The site on HypA, an archaeal nickel metallochaperone for hydrogenase maturation, posed a problem of mixed chemistry. Its β-strands exposed aliphatic side chains among charged ones, and the neighbouring loops carried further acidic and basic groups. A binder had to cover the nonpolar surface without leaving those charges deprived of both water and a partner.

The target sequence was: MHEYEVARKIRETIKSDKIGILEIIIQDFINLWFQGKRFTDEDFTKKLMSFAKTYDFGHVIILNGRKQGIAIRFWEKGRQIELKGE

The starting antibody Fv was: VH: QVQLVQSGAEVKKPGASVKVSCKASGYIFTDYDLNWVRQATGQGLEWMGGMDPEDGDTGYAQKFQGRVTMTTNTAISTAYMELSSLRSEDTAVYYCVRWYYALLDDDVFWPDRPWGQGTLVTVSS VL: QSVLTQPPSASGTPGQRVTISCSGSSSNIGGTGVSWYQQLPGTAPKLLIYSNSYRPSGVPDRFSGSKSGTSASLAIGGLQSEDEADYYCAADDSSLDDYVVFGGGTRLTVL

The two are predicted to dock like this:
Amino acid sequence: MHEYEVARKIRETIKSDKIGILEIIIQDFINLWFQGKRFTDEDFTKKLMSFAKTYDFGHVIILNGRKQGIAIRFWEKGRQIELKGE
Amino acid sequence: QVQLVQSGAEVKKPGASVKVSCKASGYIFTDYDLNWVRQATGQGLEWMGGMDPEDGDTGYAQKFQGRVTMTTNTAISTAYMELSSLRSEDTAVYYCVRWYYALLDDDVFWPDRPWGQGTLVTVSS
Amino acid sequence: QSVLTQPPSASGTPGQRVTISCSGSSSNIGGTGVSWYQQLPGTAPKLLIYSNSYRPSGVPDRFSGSKSGTSASLAIGGLQSEDEADYYCAADDSSLDDYVVFGGGTRLTVL
């Protein structure tokens, strides 16, 4: 899927969410954008940072205890967010 | 919302075992690690170990190695901590905690680490 | 004996600023982010600060954290009676195979 369309889907999902944060599993995000390609952690991190900057998302990568990527959280930049669990 | 609900208080004799449960809701159970932390009455917090529910990988604090076993039943989104060869020093409140690390790129981030309500385990003769 | 050293107690009056120190080593605070937990009487701990300075939603900005070298500090500005609690610092420790280590806790009294 083209990155603009990925960004549009993410933004639509954020807008419909009560809290305003989308959490997406890293493999699902890769499947959505890159059709299931595997990346090194460094390559994926750089591409994600560029994507988030280009489309003005806040983001964070969630890691497990072995420091492996699990999920990405996205939000609209400049929005104040009140979290109660997830 | 994320909730961790633990099993009820237990009274055990020295040498017995205890198995504390932690039922998770409000998130995909296999996506996050669960850690176990205990607190003896009037004392500080002590990390016991953690477990990845996705593949069953565990890491235990050296003090508990050989006495602790952390397991899950993913079908019911429940984690377990079993502590064997109980001694009076094991009298404590035992907590489960949803655990993760963040790779931070932004000045703005709202972390969370939900805790269970705690389970009192009393070891007495 | 906790791996991280905190003062056992602290006190202040309403409106004051109080700081709680946490001293560690290069294997923990010196190399990893510091978290802080608040434990109100009779309750489970809750995350107060993650990775030196990040606050969960609902934690007021009068709570702030910082780290310098192998020491960390929690500051509480505009002290309120509901801030009376136990406070714990925590970090991963690379000399302990990245196990989590806690401070011994600081009991804060609001006078």

All structures and binding outcomes here were computed predictions, and none was measured. Residues were numbered sequentially along each chain, not by an antibody convention. A script chose the mutations and applied them to the running best, initially the starting design.

In that design, heavy-chain Tyr101 and Leu103 of CDR-H3 formed backbone hydrogen bonds with target Leu63 and Ile61. CDR-H1 lay against target Glu23, Ile70 and Arg73, while aspartates of CDR-H2 paired with target Arg66.

## Candidate 1

The first mutations were heavy-chain D31Y + D55W + F109M. Asp31 had rested on target Ile70 near Glu23, Asp55 had paired with target Arg66, and Phe109 had covered target Val60. Predicted binding was worse than that of the running best. The pose shifted, and Tyr31 reached target Ile25, but Trp55 and Met109 found no lasting partner. The lost salt bridge and aromatic packing probably both contributed.

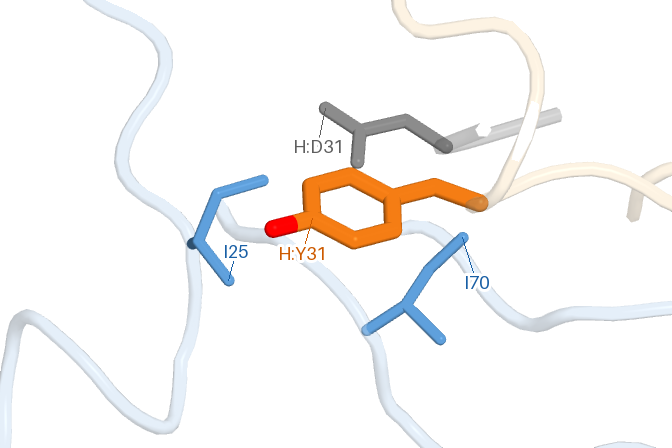
Heavy-chain D31Y is shown with target Ile25 and Ile70, the old side chain in gray, the new in orange and target residues in blue. In every panel, a dashed line is a polar contact in that particular model; only those that persist from model to model count as bonds in the text.

## Candidate 2

In heavy-chain I28T + D57V + P111F, only Asp57 had engaged the target, through packing and a salt bridge with its Arg66. With these mutations, modelled binding got worse. In a shifted pose, Val57 merely grazed that arginine, and Phe111 met target Leu83. That gain apparently failed to offset the lost charge pair and lost CDR-H3 contacts with target His59 and Val60.

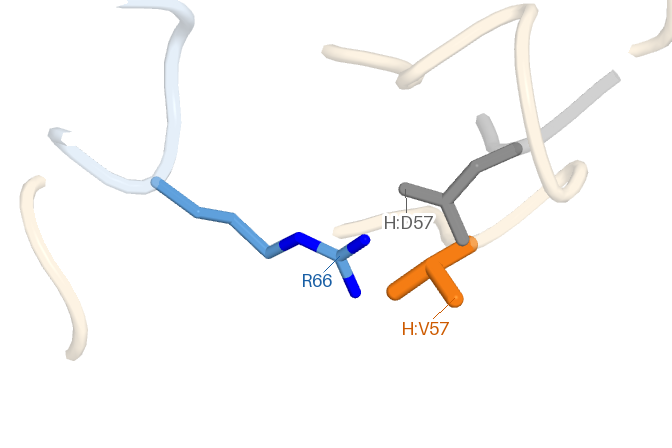
Heavy-chain D57V is shown beside target Arg66.

## Candidate 3

Heavy-chain D31I + D57V + V108L replaced the aspartate near target Glu23 and Ile70, the aspartate paired with target Arg66, and a valine that skimmed target Trp75. Relative to the running best, predicted binding improved, and all three mutations were carried forward. The pose shifted, with Ile31, Val57 and Leu108 lying against target Ile70, Arg66 and Lys67, respectively. Relief of repulsion between acids and added nonpolar contact were plausible causes, although no mutation was tested alone.

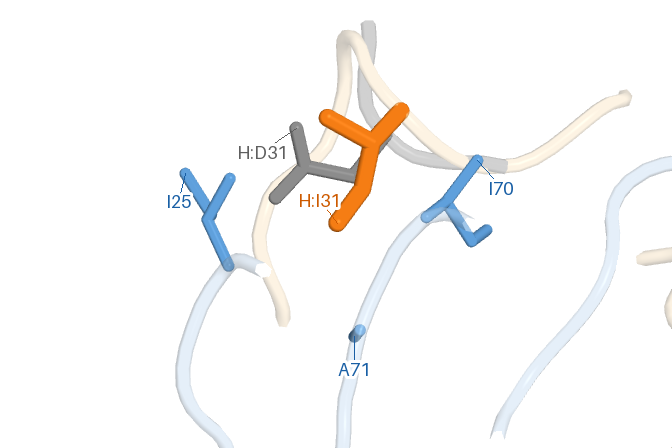
Heavy-chain D31I is shown with target Ile25, Ile70 and Ala71.

## Candidate 4

Heavy-chain L103K + D112A altered a leucine nestled against target Ile61 and Leu63 and an aspartate that now touched target Lys84. This variant was predicted to be a weaker binder than the running best. Lys103 kept the backbone hydrogen bond but lost the side-chain packing, and Ala112 made no stable contact. Lysine probably suited the aliphatic patch poorly, though either mutation could have been costly.

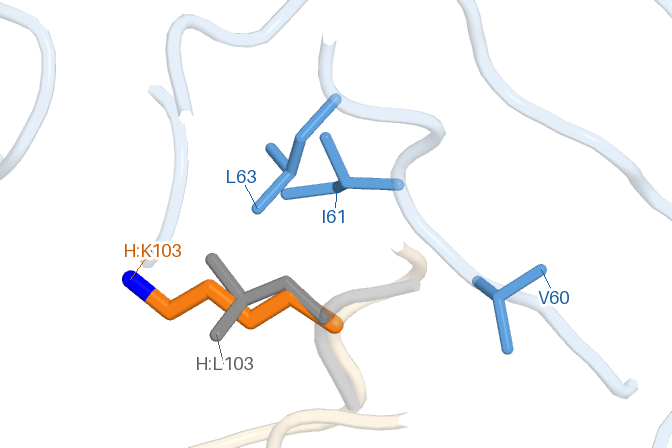
Heavy-chain L103K is shown with target Val60, Ile61 and Leu63.

## Candidate 5

Next came heavy-chain Y32F + D112T. Tyr32 had hydrogen-bonded to target Glu23 and Arg73 while covering Ile62 and Ile70, and Asp112 had touched target Lys84. Computed binding was far worse than that of the running best. Phe32 retained the isoleucine contacts without the hydrogen bonds, and Thr112 disengaged. This suggested that the tyrosine hydroxyl mattered, though its share could not be separated from that of Asp112.

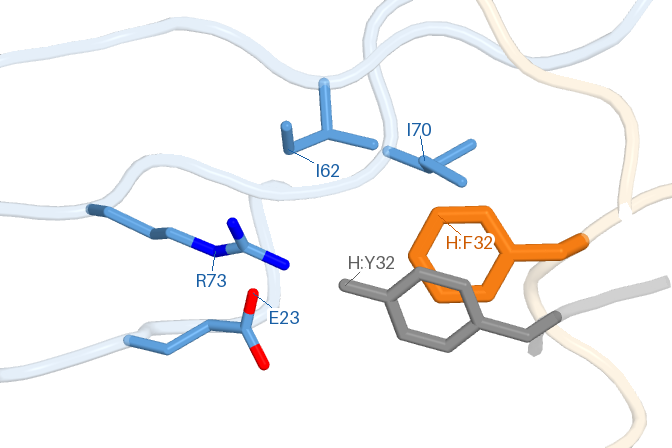
Heavy-chain Y32F is shown with target Glu23, Ile62, Ile70 and Arg73.

## Candidate 6

Heavy-chain Y32K + light-chain G31S changed the tyrosine bridging target Glu23 and Arg73, along with a glycine that had no lasting contact. Here, predicted binding got worse. Heavy-chain Lys32 formed a salt bridge with target Glu23 but sat close to Arg73, while light-chain Ser31 remained unengaged. A cation probably satisfied one side of this charged pair at the price of repelling the other.

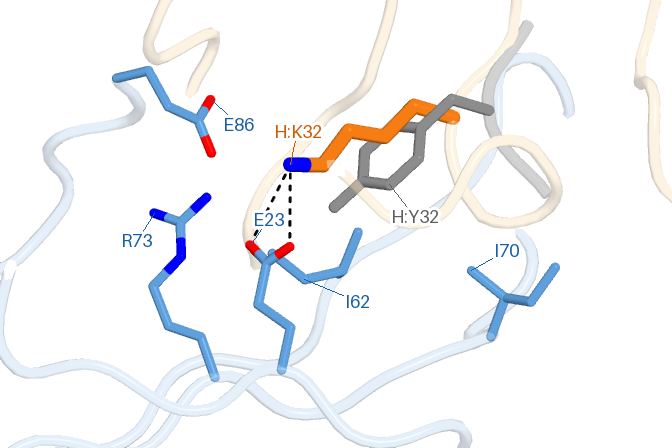
Heavy-chain Y32K is shown with target Glu23, Ile62, Ile70, Arg73 and Glu86.

## Candidate 7

Heavy-chain Y32H + Y100H + P114F revisited the bridging tyrosine. Tyr100 had lain against target Ile62 and Arg73 and hydrogen-bonded to the backbone of Lys84 and Gly85, whereas heavy-chain Pro114 had no persistent partner. Against the running best, modelled binding deteriorated sharply. No reliable pose emerged, so contacts could not explain the loss.

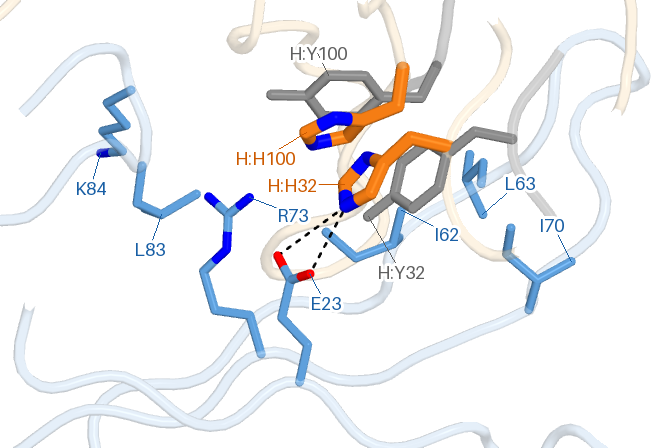
Heavy-chain Y32H + Y100H is shown with target residues including Glu23, Ile62, Arg73 and Lys84.

## Candidate 8

Heavy-chain D33S + Y100V replaced an aspartate bonded to the backbone of target Gly65 and the tyrosine spanning target Ile62, Arg73, Lys84 and Gly85. The resulting variant was expected to be a much weaker binder. The pose moved, Ser33 only brushed target Gly65, and Val100 held only target Ile62. The shorter side chains apparently could not replace the polar links to the target backbone.

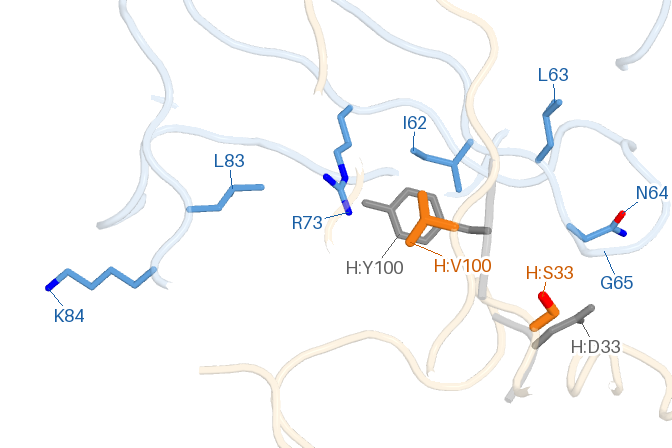
Heavy-chain D33S + Y100V is shown with target residues including Ile62, Gly65, Arg73 and Lys84.

## Candidate 9

Heavy-chain I31L + F109G altered residues resting on target Ile70 and Leu83, respectively. Predicted binding fell below that of the running best. Leu31 preserved its contact, but Gly109 made only glancing ones, and heavy-chain Leu108 left target Lys67 as the pose shifted. Removing the ring may have loosened CDR-H3, even though heavy-chain Trp110 took over the contact with target Leu83.

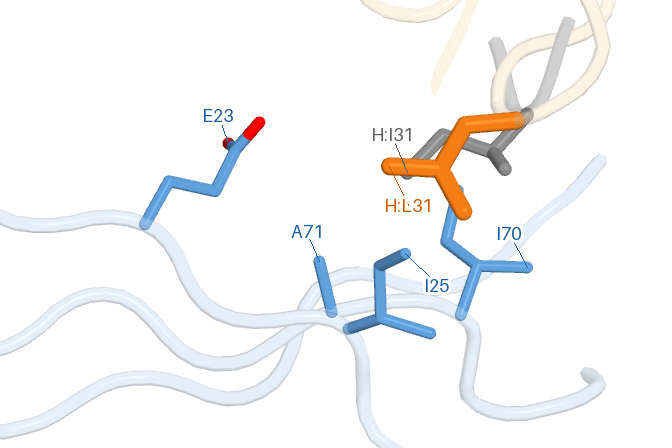
Heavy-chain I31L is shown with target Glu23, Ile25, Ile70 and Ala71.

## Candidate 10

Heavy-chain I31Y + L103R was combined with light-chain Y50F. On the target, the isoleucine had contacted Ile70, the leucine Ile61 and Leu63, and the tyrosine Leu83. With this combination, computed binding got much worse. In a shifted pose, heavy-chain Tyr31 met target Ile25, heavy-chain Arg103 kept only its backbone bond, and light-chain Phe50 lost contact. As with lysine, a cation at heavy-chain position 103 seemed to sacrifice useful packing, although the other mutations may have contributed.

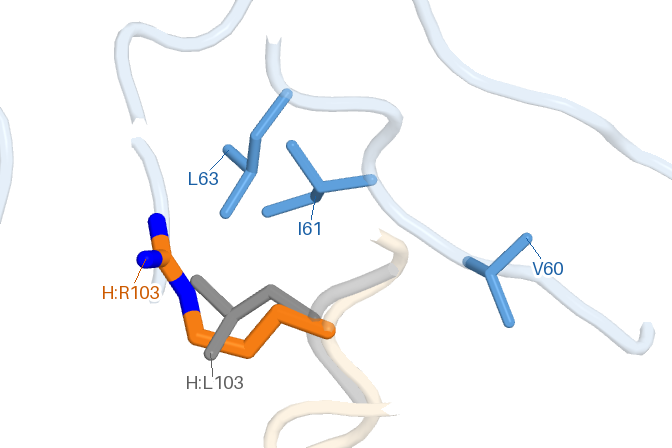
Heavy-chain L103R is shown with target Val60, Ile61 and Leu63.

## Candidate 11

Heavy-chain I28V + R98L accompanied light-chain S57T. Ile28 had touched target Ile25, Arg98 had sat near target Arg73, and Ser57 had skimmed target Gln80, Glu82 and Lys84. Relative to the running best, predicted binding deteriorated. Val28 and Thr57 scarcely reached the target, Leu98 had no stable partner, and heavy-chain Leu103 lost its packing against target Ile61. Lost packing may have outweighed any relief of repulsion between the arginines.

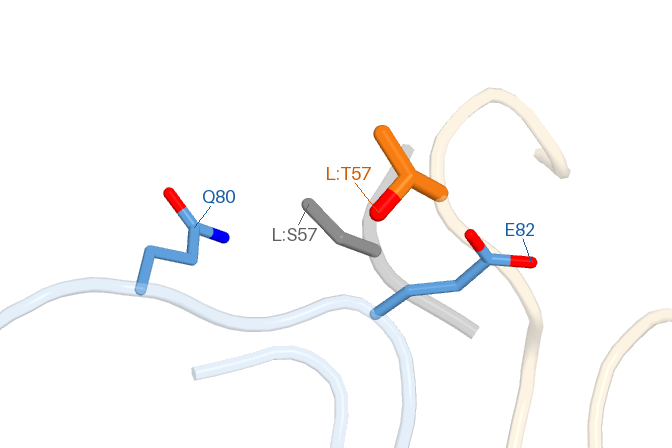
Light-chain S57T is shown with target Gln80 and Glu82.

## Candidate 12

Heavy-chain Y32R + V57L replaced the tyrosine linking target Glu23 and Arg73 and the valine against target Arg66. This variant was modelled as a far weaker binder than the running best. Leu57 maintained its contact, while Arg32 paired with target Glu23 and Glu86, approached Arg73, and no longer covered Ile62 or Ile70. Salt bridges seemingly did not compensate for repulsion and the missing ring.

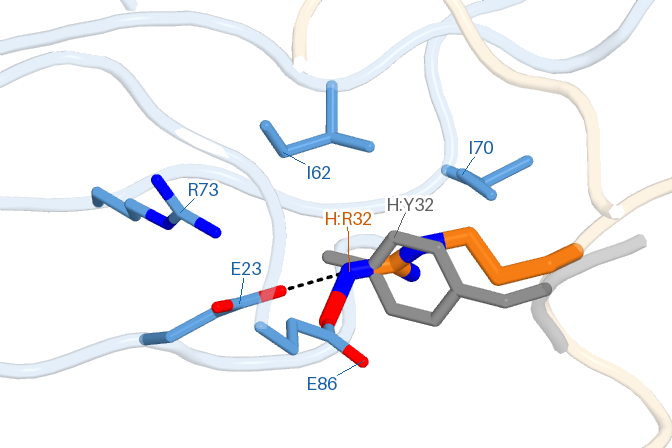
Heavy-chain Y32R is shown with target Glu23, Ile62, Ile70, Arg73 and Glu86.

## Candidate 13

In heavy-chain Y100K + L104F + P114D, Tyr100 had engaged target Ile62, Arg73 and the C-terminal backbone, Leu104 had grazed target His59 and Val60, and Pro114 had been unengaged. Predicted binding was far poorer than that of the running best. Phe104 met target Val60 and Leu83, and Asp114 brushed target Gly85. Lys100 lacked the tyrosine's hydrogen bonds and put positive charge beside target Arg73, which lost its bond to heavy-chain Tyr32. That disruption plausibly outweighed the added packing.

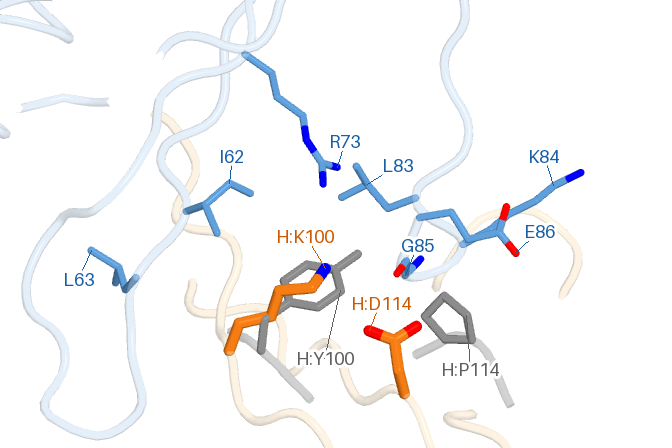
Heavy-chain Y100K + P114D is shown with target residues including Ile62, Arg73, Gly85 and Glu86.

## Candidate 14

Heavy-chain Y100D + D112E exchanged the tyrosine over target Ile62 and Arg73 for an acid and lengthened the aspartate beside target Lys84. For this pair, modelled binding got much worse. The pose was too uncertain for contacts to be assigned, but the result was consistent with a need for tyrosine at heavy-chain position 100.

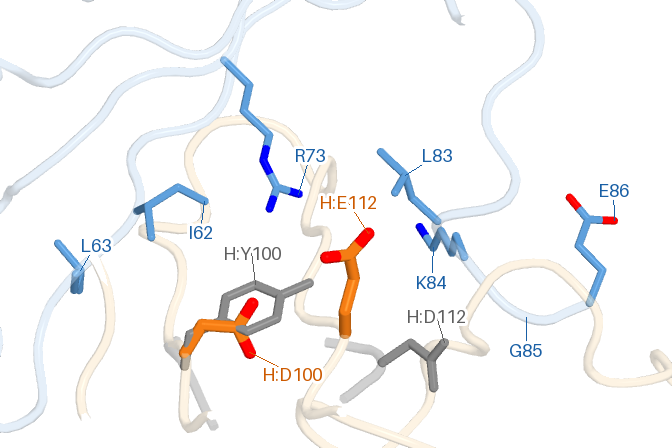
Heavy-chain Y100D + D112E is shown with target residues including Ile62, Arg73, Lys84 and Glu86.

## Candidate 15

In heavy-chain A102V + D105G + D112A, Ala102 had lightly touched target Ile61 and Ile62, while the aspartates had contacted target Met49 and Lys84, respectively. Compared with the running best, computed binding deteriorated. Val102 reached target Val60, but Gly105 and Ala112 disengaged, and heavy-chain Tyr100 came off target Ile62. These losses probably exceeded anything the valine added.

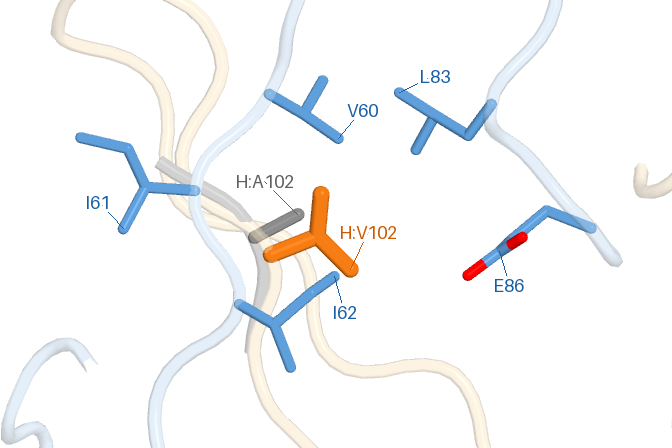
Heavy-chain A102V is shown with target Val60, Ile61, Ile62, Leu83 and Glu86.

## Candidate 16

Heavy-chain L104D + D112A changed the leucine skimming target His59 and Val60 and the aspartate against target Lys84. The variant was predicted to bind more weakly than the running best. Asp104 formed a salt bridge with that lysine, but Ala112 lost contact, and heavy-chain Ile28, Tyr32 and Val57 lost packing against target Ile25, Ile70 and Arg66. The new charge pair apparently did not repay these scattered losses.

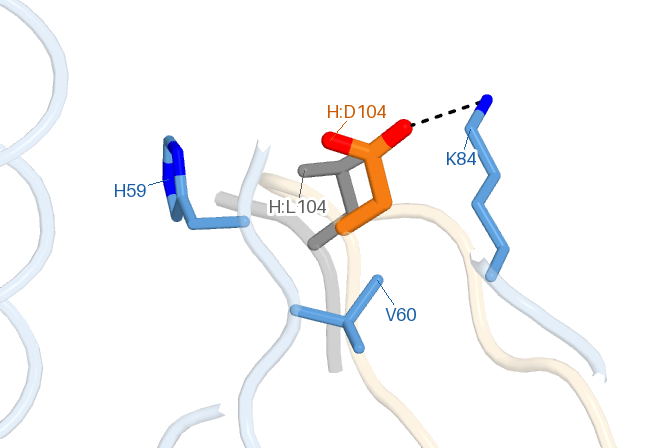
Heavy-chain L104D is shown with target His59, Val60 and Lys84.

## Candidate 17

Heavy-chain A102V + L104D replaced residues that had only grazed the target strand from His59 to Ile62. Predicted binding was better than that of the running best, and both mutations were retained. Val102 and Asp104 each settled against target Val60, although heavy-chain Tyr100 lost its packing with target Arg73. Closer coverage of the strand was a likely cause. Each mutation had earlier fared worse in combinations containing D112A, which suggested, without proving, that keeping heavy-chain Asp112 mattered.

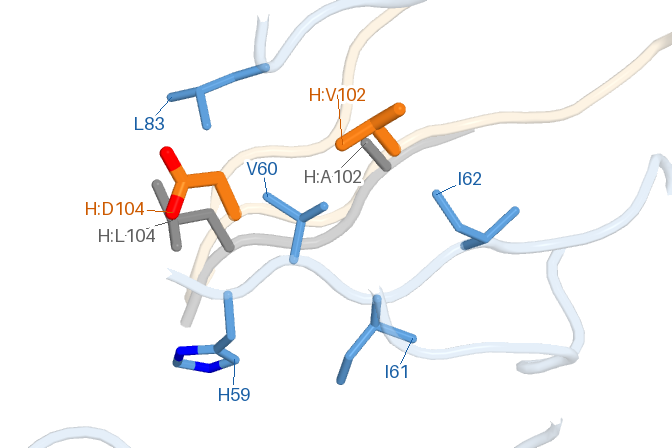
Heavy-chain A102V + L104D is shown with target His59, Val60, Ile61, Ile62 and Leu83.

## The resulting design

Candidate 17 was the best design overall, carrying heavy-chain D31I + D57V + A102V + L104D + V108L. Its predicted binding was far better than that of the starting design, although its interface was modelled with only moderate confidence.

Its sequence was: VH: QVQLVQSGAEVKKPGASVKVSCKASGYIFTIYDLNWVRQATGQGLEWMGGMDPEDGVTGYAQKFQGRVTMTTNTAISTAYMELSSLRSEDTAVYYCVRWYYVLDDDDLFWPDRPWGQGTLVTVSS VL: QSVLTQPPSASGTPGQRVTISCSGSSSNIGGTGVSWYQQLPGTAPKLLIYSNSYRPSGVPDRFSGSKSGTSASLAIGGLQSEDEADYYCAADDSSLDDYVVFGGGTRLTVL

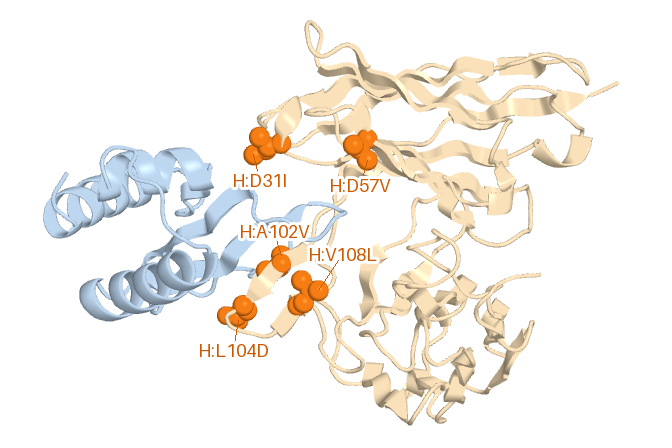
The final complex is shown with the target in pale blue, the binder in pale orange and side chains differing from the start as orange spheres.

## What the predictions favored

The predictions most clearly favored tyrosines at heavy-chain positions 32 and 100, where a neutral ring could cover target Ile62 and still offer a hydrogen bond. In the final model, Tyr32 bridged target Glu23 and Arg73, and Tyr100 bonded to target Glu86. Every candidate replacing either fared worse, though always alongside other mutations. Heavy-chain Tyr101 and Leu103 supplied backbone pairing with the target strand, with leucine suiting target Ile61 and Leu63.

Around this core, the favored design placed aliphatic side chains at heavy-chain positions 28, 31, 57, 102 and 108, a ring at 109, and an aspartate at 104 against target Val60. It kept heavy-chain Asp33 at target Gly65, heavy-chain Asp52 and Asp55 at target Arg66, and heavy-chain Asp112 along the target's C-terminus, while light-chain Asp92 paired with target Lys67.

The predictions disfavored combinations that put cations at heavy-chain positions 32, 100 or 103, removed the ring at 109, or replaced Asp112. On this charged surface, they favored extending close packing around the existing hydrogen bonds over trading that packing for new salt bridges.